Side-chain requirements of a minibinder for an actinomycete sensor histidine kinase

A helical surface that mixes small and hydrophobic side chains with charged ones poses a problem of both shape and solvation: a binder has to cover the nonpolar groups closely without stranding polar ones away from water or a partner. Such a site, on a sensor histidine kinase from Actinomycetes, was the target of a 93-residue minibinder. All structures and binding effects described here were computed, not measured.

Target sequence: MRSLVDRFFLCPSSTETLERRVETLTRSREAAVDHSAAELRRLERDLHDGTQARLVAVSMSLGMAEELFEQDPDAARRTVSEARAATSAAIADLRSVVRGIHPPVLADRGLDGAIRALALDMAVPVEVVGTLAGRPPAPVESAVYFAVAECLANSAKHAAHSQSWVELGHDGAVLRVVVGDDGRGGADVDAGTGMRGVMRRLGAFDGTMSVSSPDGGPTIVTLEVPCRLSDSSSPRTTPSSAPA

Starting binder sequence: ERRFKFAWDLLKRYLEMFKDIFKEFEDKFEPLMDAKPKNPEEKKEVAEELVEFMIKDLEEEIEEADGDSGYKKESYRELMSALRKFLRLLRRQ

Computed backbone of the complex, before any changes:
């Protein structure tokens, strides 16, 4: 017998609750869009500033080598060798940033679809489990895609395994991707440049990588990136193409 | 003398790029450049001071950068390494 009273008080209270929920979702969506746009501008600025700094560093090293050539040829030779090593590192890092550009397969199929397509190209069976209810920001999506590709490539080179698997999930706050193989184990994340590159790229997004690889296996790599998922209905393009 | 001219000329060559890299450049850097040192000893002193300022500024930029700036941080570390080598060259006589 509280139905009439509940209707008068609950209807305004329910309307206020619904309006508050809509306002909260709207602010959250607007914050996510603003965050993504700011991240894209930050990445573009970091690429510009970082590349400029690297070119200056190499140019300075070569200028120093020119000055040293007559006076201390061994120091000049060492300085040239160091400049060449720095240039090679810069090229590798630029390729890593370029690979972080959103590939067409990611735009067309999302992260889970792109990983499934990658799995079909592998010589050893790769099982992909899970789906995502939306899409991470494009730079995160690209970083995670290339991280998975690197993990699968490492398995192919080192594991002597009969299968791999990829597990995808998002708990509302964190994108989690697990890549495992049933190989011989013993992986050392600090020994290679590929896995250091993965860690560096994920670190740009406060992401982490952990590795469990006991002798005898399995090798399990866990990638975690704090991010929000967006609507998966629209394809995405690379952010570096937008003029300011 | 020749080394100091080299160091001074190298710094001037990259002056515009240094302006783009160093945020407080005009307030702290231009007075040193405007001093127009006349002899090799003054040129060396100004060059050392400029390089030490640039290294310190890059250290602050790296510390203040958030975790999203990994490429920029690594690139600034490479520039600091080159600047430290340049500083050692200035001091070798």
């Amino acid at each position: 017998m509280r139905s009439l009273v509940d209707r008068f008080f609950l209807c305004p209270s329910s309307t206020e609750t619904l309006e508050r929920r809509v306002e909260t979702l709207t602010r959250s969506r607007e914050a996510a869009v603003d965050h993504s746009a700011a991240e894209l501008r930050r990445l573009e600025r970091d690429l510009h500033d970082g590349t400029q700094a690297r070119l200056v560093a190499v140019s300075m090293s070569l200028g120093m080598a020119e000055e040293l050539f007559e006076q201390d040829p061994d120091a000049a030779r060492r300085t040239v060798s160091e400049a060449r090593a720095a240039t090679s590192a810069a090229i590798a890092d630029l390729r890593s940033v370029v690979r972080g550009i959103h590939p067409p397969v990611l735009a067309d199929r999302g992260l889970d679809g792109a990983i499934r397509a990658l799995a079909l190209d592998m010589a050893v069976p790769v099982e992909v489990v899970g789906t995502l209810a939306g899409r991470p920001p494009a730079p995160v999506e690209s970083a995670v895609y290339f991280a998975v590709a690197e993990c699968l490539a490492n398995s192919a080179k080192h594991a002597a395994h009969s299968q791999s698997w990829v597990e995808l999930g998002h708990d509302g706050a964190v994108l989690r991707v697990v890549v495992g193989d049933d190989g011989r184990g013993g992986a050392d994340v600090d020994a290679g440049t590929g896995m250091r590159g993965v860690m560096r790229r994920l670190g740009a997004f406060d992401g982490t990588m952990s590795v469990s690889s006991p002798d005898g296996g399995p090798t399990i790599v866990t990638l975690e990136v704090p991010c929000r998922l967006s609507d998966s209905s629209s394809p995405r393009t690379t952010p570096s193409s937008a003029p300011a | 003398e020749r080394r100091f001219k080299f160091a001074w000329d190298l710094l001037k060559r990259y002056l515009e790029m240094f302006k783009d890299i160093f945020k407080e450049f005009e307030d702290k850097f231009e007075p040193l450049m405007d001093a127009k040192p006349k002899n090799p000893e003054e040129k060396k002193e100004v060059a050392e001071e400029l390089v030490e300022f640039m290294i310190k500024d890059l250290e602050e930029e790296i510390e203040e950068a958030d975790g999203d700036s990994g490429y920029k941080k690594e690139s600034y570390r490479e520039l600091m390494s080159a600047l430290r080598k340049f500083l050692r060259l200035l001091r070798r006589q």

The binder met the target mainly through its first and fourth helices. Each candidate carried script-chosen mutations made on the best design so far, termed the baseline.

Relative to the starting design, F6W+F86Y made a better predicted binder. In the first helix, F6 had rested against target G63 and M64, whereas the larger W6 lay against M64 and E67. In the fourth helix, Y86 kept the contacts of F86 with target M60 and M64. The broader indole may have covered this surface better, but neither mutation was tested alone. Both were carried forward.

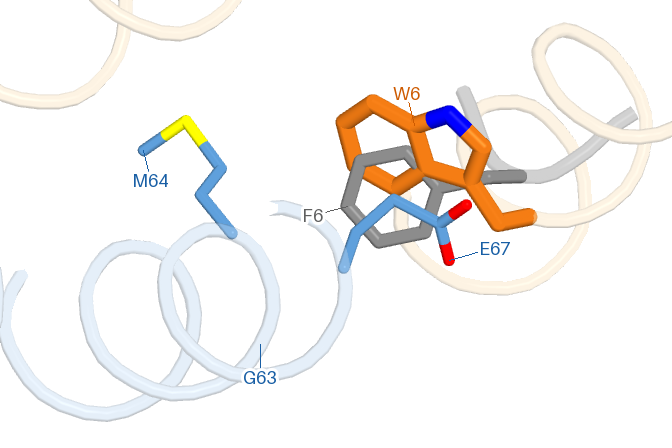
F6W beside target G63, M64 and E67, with the old side chain in gray, the new in orange and target residues in blue. Throughout, dashed lines are the polar contacts of just the one model drawn; the description keeps to bonds found in a majority of the models.

L10M was judged a loss for predicted binding and was discarded. Leucine and methionine at this first-helix position both touched target M60, so the contacts did not explain the difference.

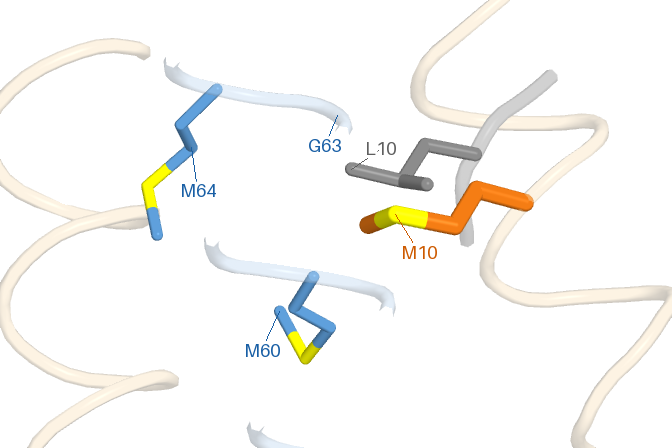
L10M with target M60, G63 and M64.

Carrying F18Y+Y71R, the binder was expected to bind far less readily. Y18, in the first helix, firmed up a marginal contact with target V56. Y71, in the fourth, had covered target L47, G50, D93 and V97 and hydrogen-bonded to T51; arginine instead formed a salt bridge to D93 and a hydrogen bond to S96. Further salt bridges, from binder K72 and E78 to target D46 and R54 respectively, did not rescue the candidate. Lost aromatic packing was a plausible cause, although the two mutations were not tested separately, and the baseline stood.

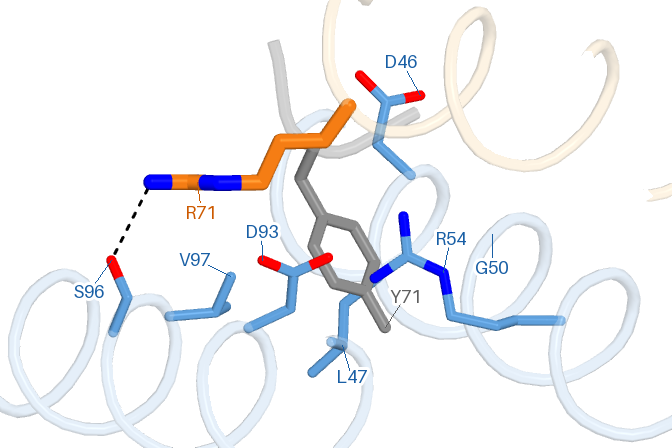
Y71R among target L47, G50, D93, S96 and V97.

The computed binding verdict on L79F+R92Q was a loss, and the pair was dropped. In the fourth helix, F79 met the same target residues as leucine, A53, V56 and A57, while Q92 gave up the salt bridge from R92 to target D72. Either an awkward fit of the ring or the missing charge pair could have been responsible.

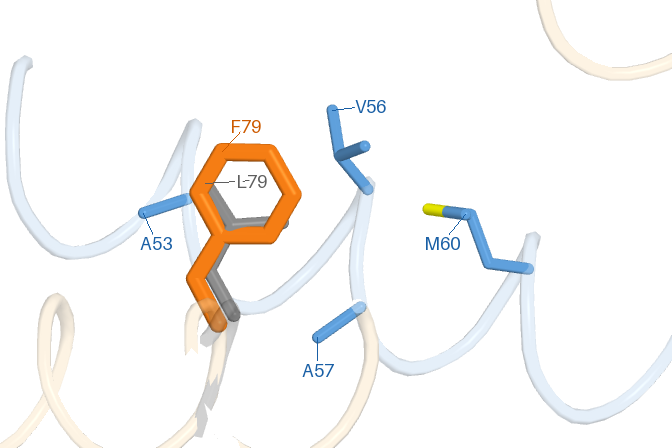
L79F against target A53, V56, A57 and M60.

Applied to the baseline, S75Y was predicted to be severely detrimental to binding and was rejected. This fourth-helix serine had sat against target G50 and R54, hydrogen-bonding to the glycine backbone and to the arginine. With tyrosine, the binder could not be placed reliably. Glycine lets a neighboring helix approach closely, which probably left no room for a ring.

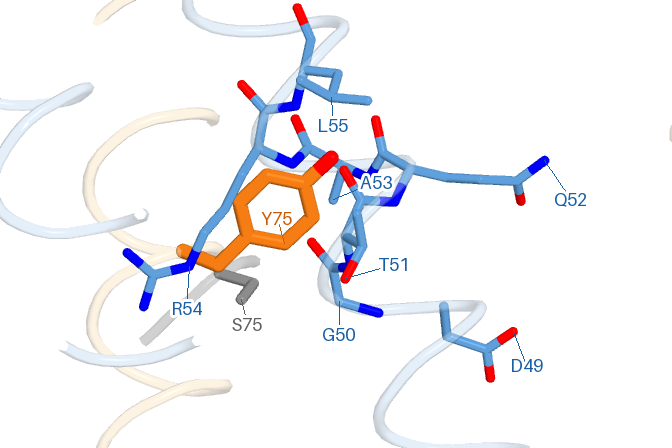
S75Y laid onto the earlier design's pose, near target G50, A53 and R54.

Compared with the baseline, Y71I made a much poorer predicted binder and was not kept. Isoleucine retained only the contact with target D93, losing L47, G50, V97 and the hydrogen bond to T51. Binder D20 also lost its hydrogen bond to target Q52. Hydrophobicity alone appeared insufficient here, presumably because a short, branched side chain could not span the patch that tyrosine covered.

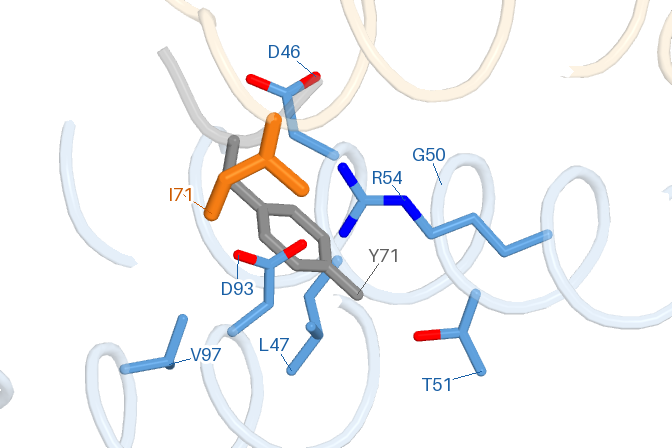
Y71I with target L47, G50, T51, D93 and V97.

Y71F+K72R amounted to a loss for modelled binding, leaving the baseline in place. F71 preserved the ring's packing and added target L94, but could not hydrogen-bond to T51. Binder K72 had formed a salt bridge with target D49; R72 bridged both D46 and D49, yet came close to the positively charged target R45. The missing hydroxyl, charge repulsion or contacts lost elsewhere might each have contributed.

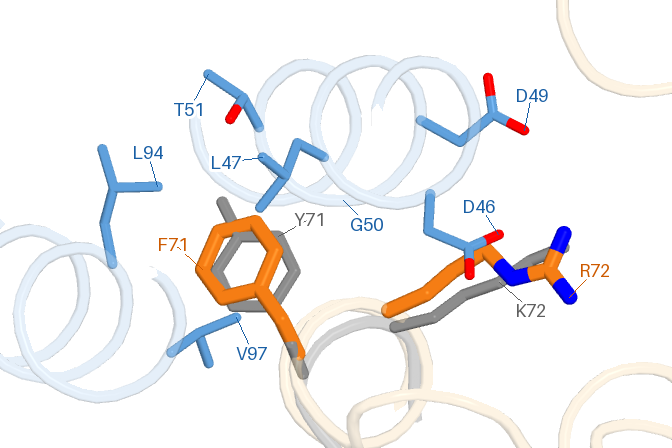
Y71F+K72R with target D46, L47, D49, T51 and L94.

With L79K, the binder was predicted to engage the target far less readily, and the mutation was discarded. Leucine had occupied the nonpolar patch of target A53, V56 and A57, and no dependable bound arrangement emerged with lysine. Burying a charge among side chains unable to compensate for it was the likely penalty.

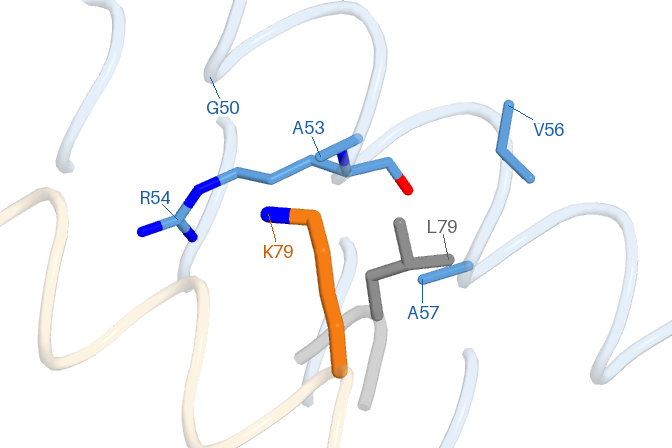
L79K overlaid on the earlier design's pose, beside target A53, V56 and A57.

The binding prediction for Y86L+L89K was a large loss, so neither mutation was retained. In the fourth helix, Y86 had leaned on target M60 and M64, and L89 on M64 and L68. The candidate's position on the target was uncertain. Removing a ring and introducing a charge probably disrupted this hydrophobic cluster, although their effects could not be separated.

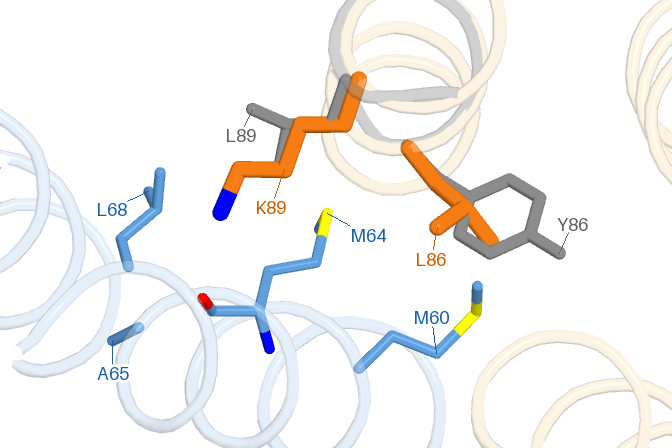
Y86L+L89K superposed on the earlier design's pose, with target M60, M64, A65 and L68.

Introduced into the first helix, Y14W+F18L was predicted to be strongly detrimental to binding and was rejected. Y14 had lain across target V56, S59 and M60, hydrogen-bonded to S59, and F18 had grazed V56. The binder now shifted, bringing W14 to target H48 and L18 to T51 and Q52, while binder W6, M17 and D20 lost contacts. The bulkier indole, paired with a smaller neighbor, may not have fitted the original arrangement.

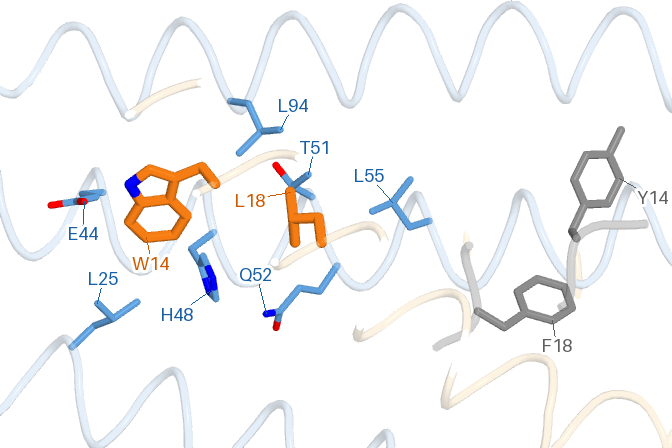
Y14W+F18L with the old binder laid onto the new pose, near target H48, T51 and Q52.

Relative to the baseline, L10N+Y14L gave a poorer predicted binder and was set aside. N10 made no stable contact where leucine had met target M60. L14 still touched target S59, but lacked the hydrogen bond and no longer reached V56 or M60. Reduced coverage of this largely nonpolar stretch offered a reasonable explanation.

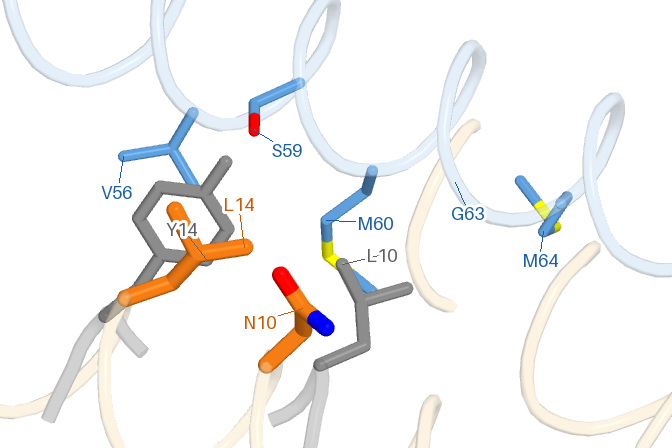
L10N+Y14L with target V56, S59, M60, G63 and M64.

E74N was essentially a non-event for predicted binding, and the baseline was retained. Both glutamate and asparagine at this fourth-helix position only brushed target R54 and D93, suggesting that the charge mattered little at the rim of the interface.

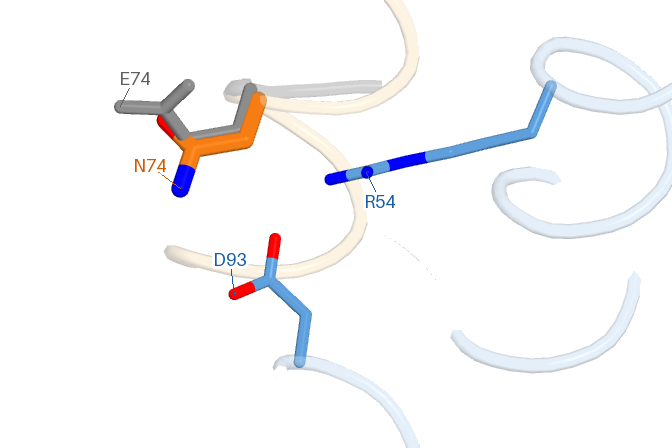
E74N near target R54 and D93.

Bearing S75W, the binder was expected to bind much less readily, and the candidate was dropped. No trustworthy complex was obtained once tryptophan replaced the serine that had hydrogen-bonded to target G50 and R54. As with tyrosine, crowding and the loss of those short-range bonds were the probable causes.

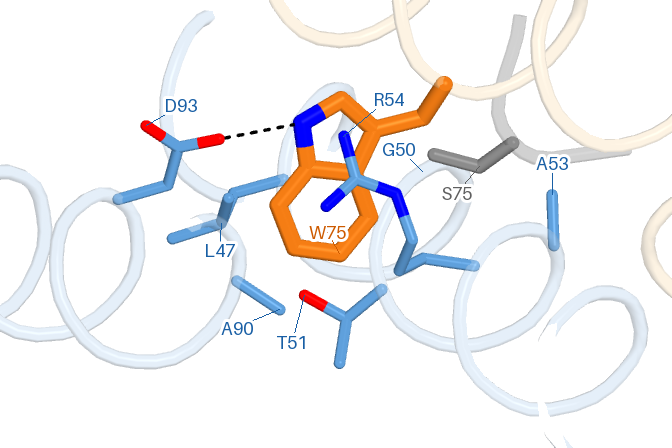
S75W among target L47, G50, T51, A53 and R54.

The computed binding result for L10V was a loss, and the mutation was not kept. The shorter valine only skimmed target M60, which leucine had contacted fully, and binder L89 lost target L68. New contacts from binder W6 and I21 to target G63 and A53 did not compensate. Together with L10M, this suggested a preference for leucine's particular reach and shape.

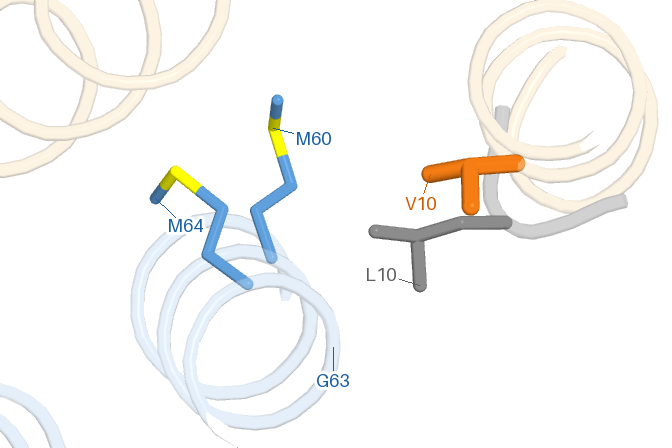
L10V with target M60, G63 and M64.

Applied to the baseline, D20S+S69A was predicted to be highly detrimental to binding and was discarded. D20, in the first helix, had hydrogen-bonded to target Q52, and S69, in a loop, to target D46. The mutated binder could not be positioned with confidence. These polar links may have helped align it, but other candidates had remained docked without the D20 bond, and effects on the binder's own conformation could not be excluded.

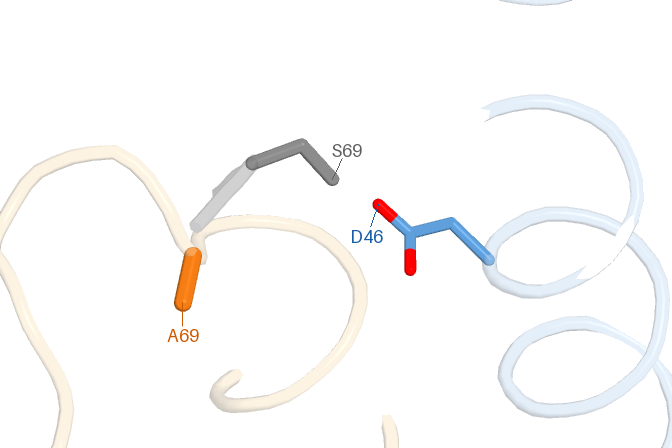
S69A laid onto the earlier design's pose, beside target D46.

Relative to the baseline, Y14H made a better predicted binder and was carried forward. Histidine preserved tyrosine's contacts with target V56, S59 and M60, including the hydrogen bond to S59. Binder L10 gained target G63, while binder M17 lost target Q52. A smaller polar ring may have let the helix settle more favorably, although the similar contacts left the reason uncertain.

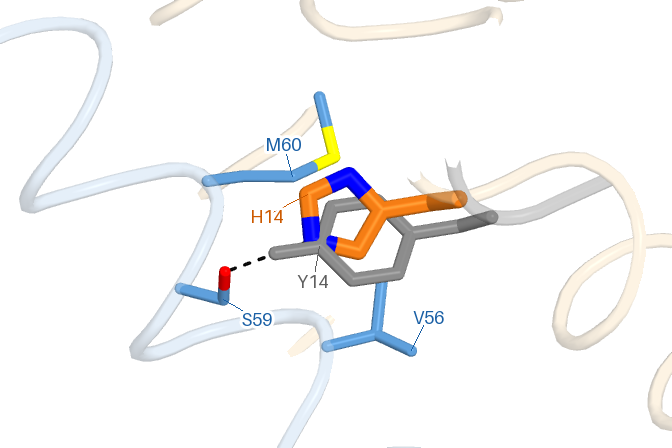
Y14H with target V56, S59 and M60.

The best design overall combined F6W+Y14H+F86Y. Its complex was modelled with confidence, and it was predicted to bind better than the starting design.

Final binder sequence: ERRFKWAWDLLKRHLEMFKDIFKEFEDKFEPLMDAKPKNPEEKKEVAEELVEFMIKDLEEEIEEADGDSGYKKESYRELMSALRKYLRLLRRQ

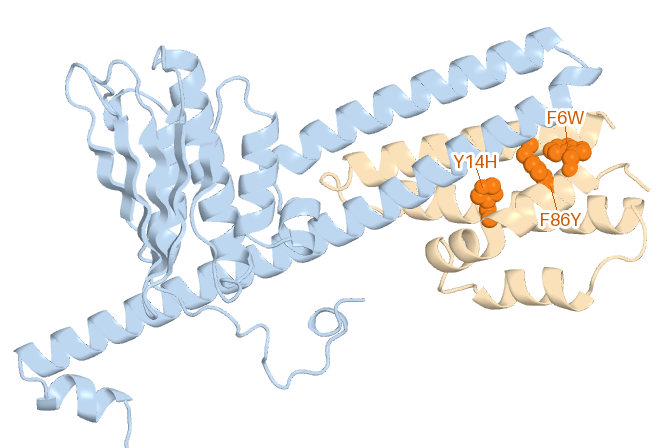
The final complex, with the target in pale blue, the binder in pale orange and binder W6, H14 and Y86 as orange spheres.

Overall, the predictions favored a binder that covered the target's nonpolar stripe from A53 to L68 with well-fitted, uncharged side chains: leucine at binder positions 10, 79 and 89, and aromatic rings at 6 and 86, although 6, 86 and 89 were varied only in pairs. Binder position 14 was best served by a compact ring able to hydrogen-bond to target S59, position 71 by a tyrosine spanning target L47 and V97 while bonding to T51, and position 75 by a small serine against target G50. Paired mutations also supported keeping the polar links of binder D20, S69 and K72. The predictions disfavored bulky rings at binder position 75, loss of the ring at 71, and lysine facing the hydrophobic stripe, and added salt bridges did not make up for lost packing.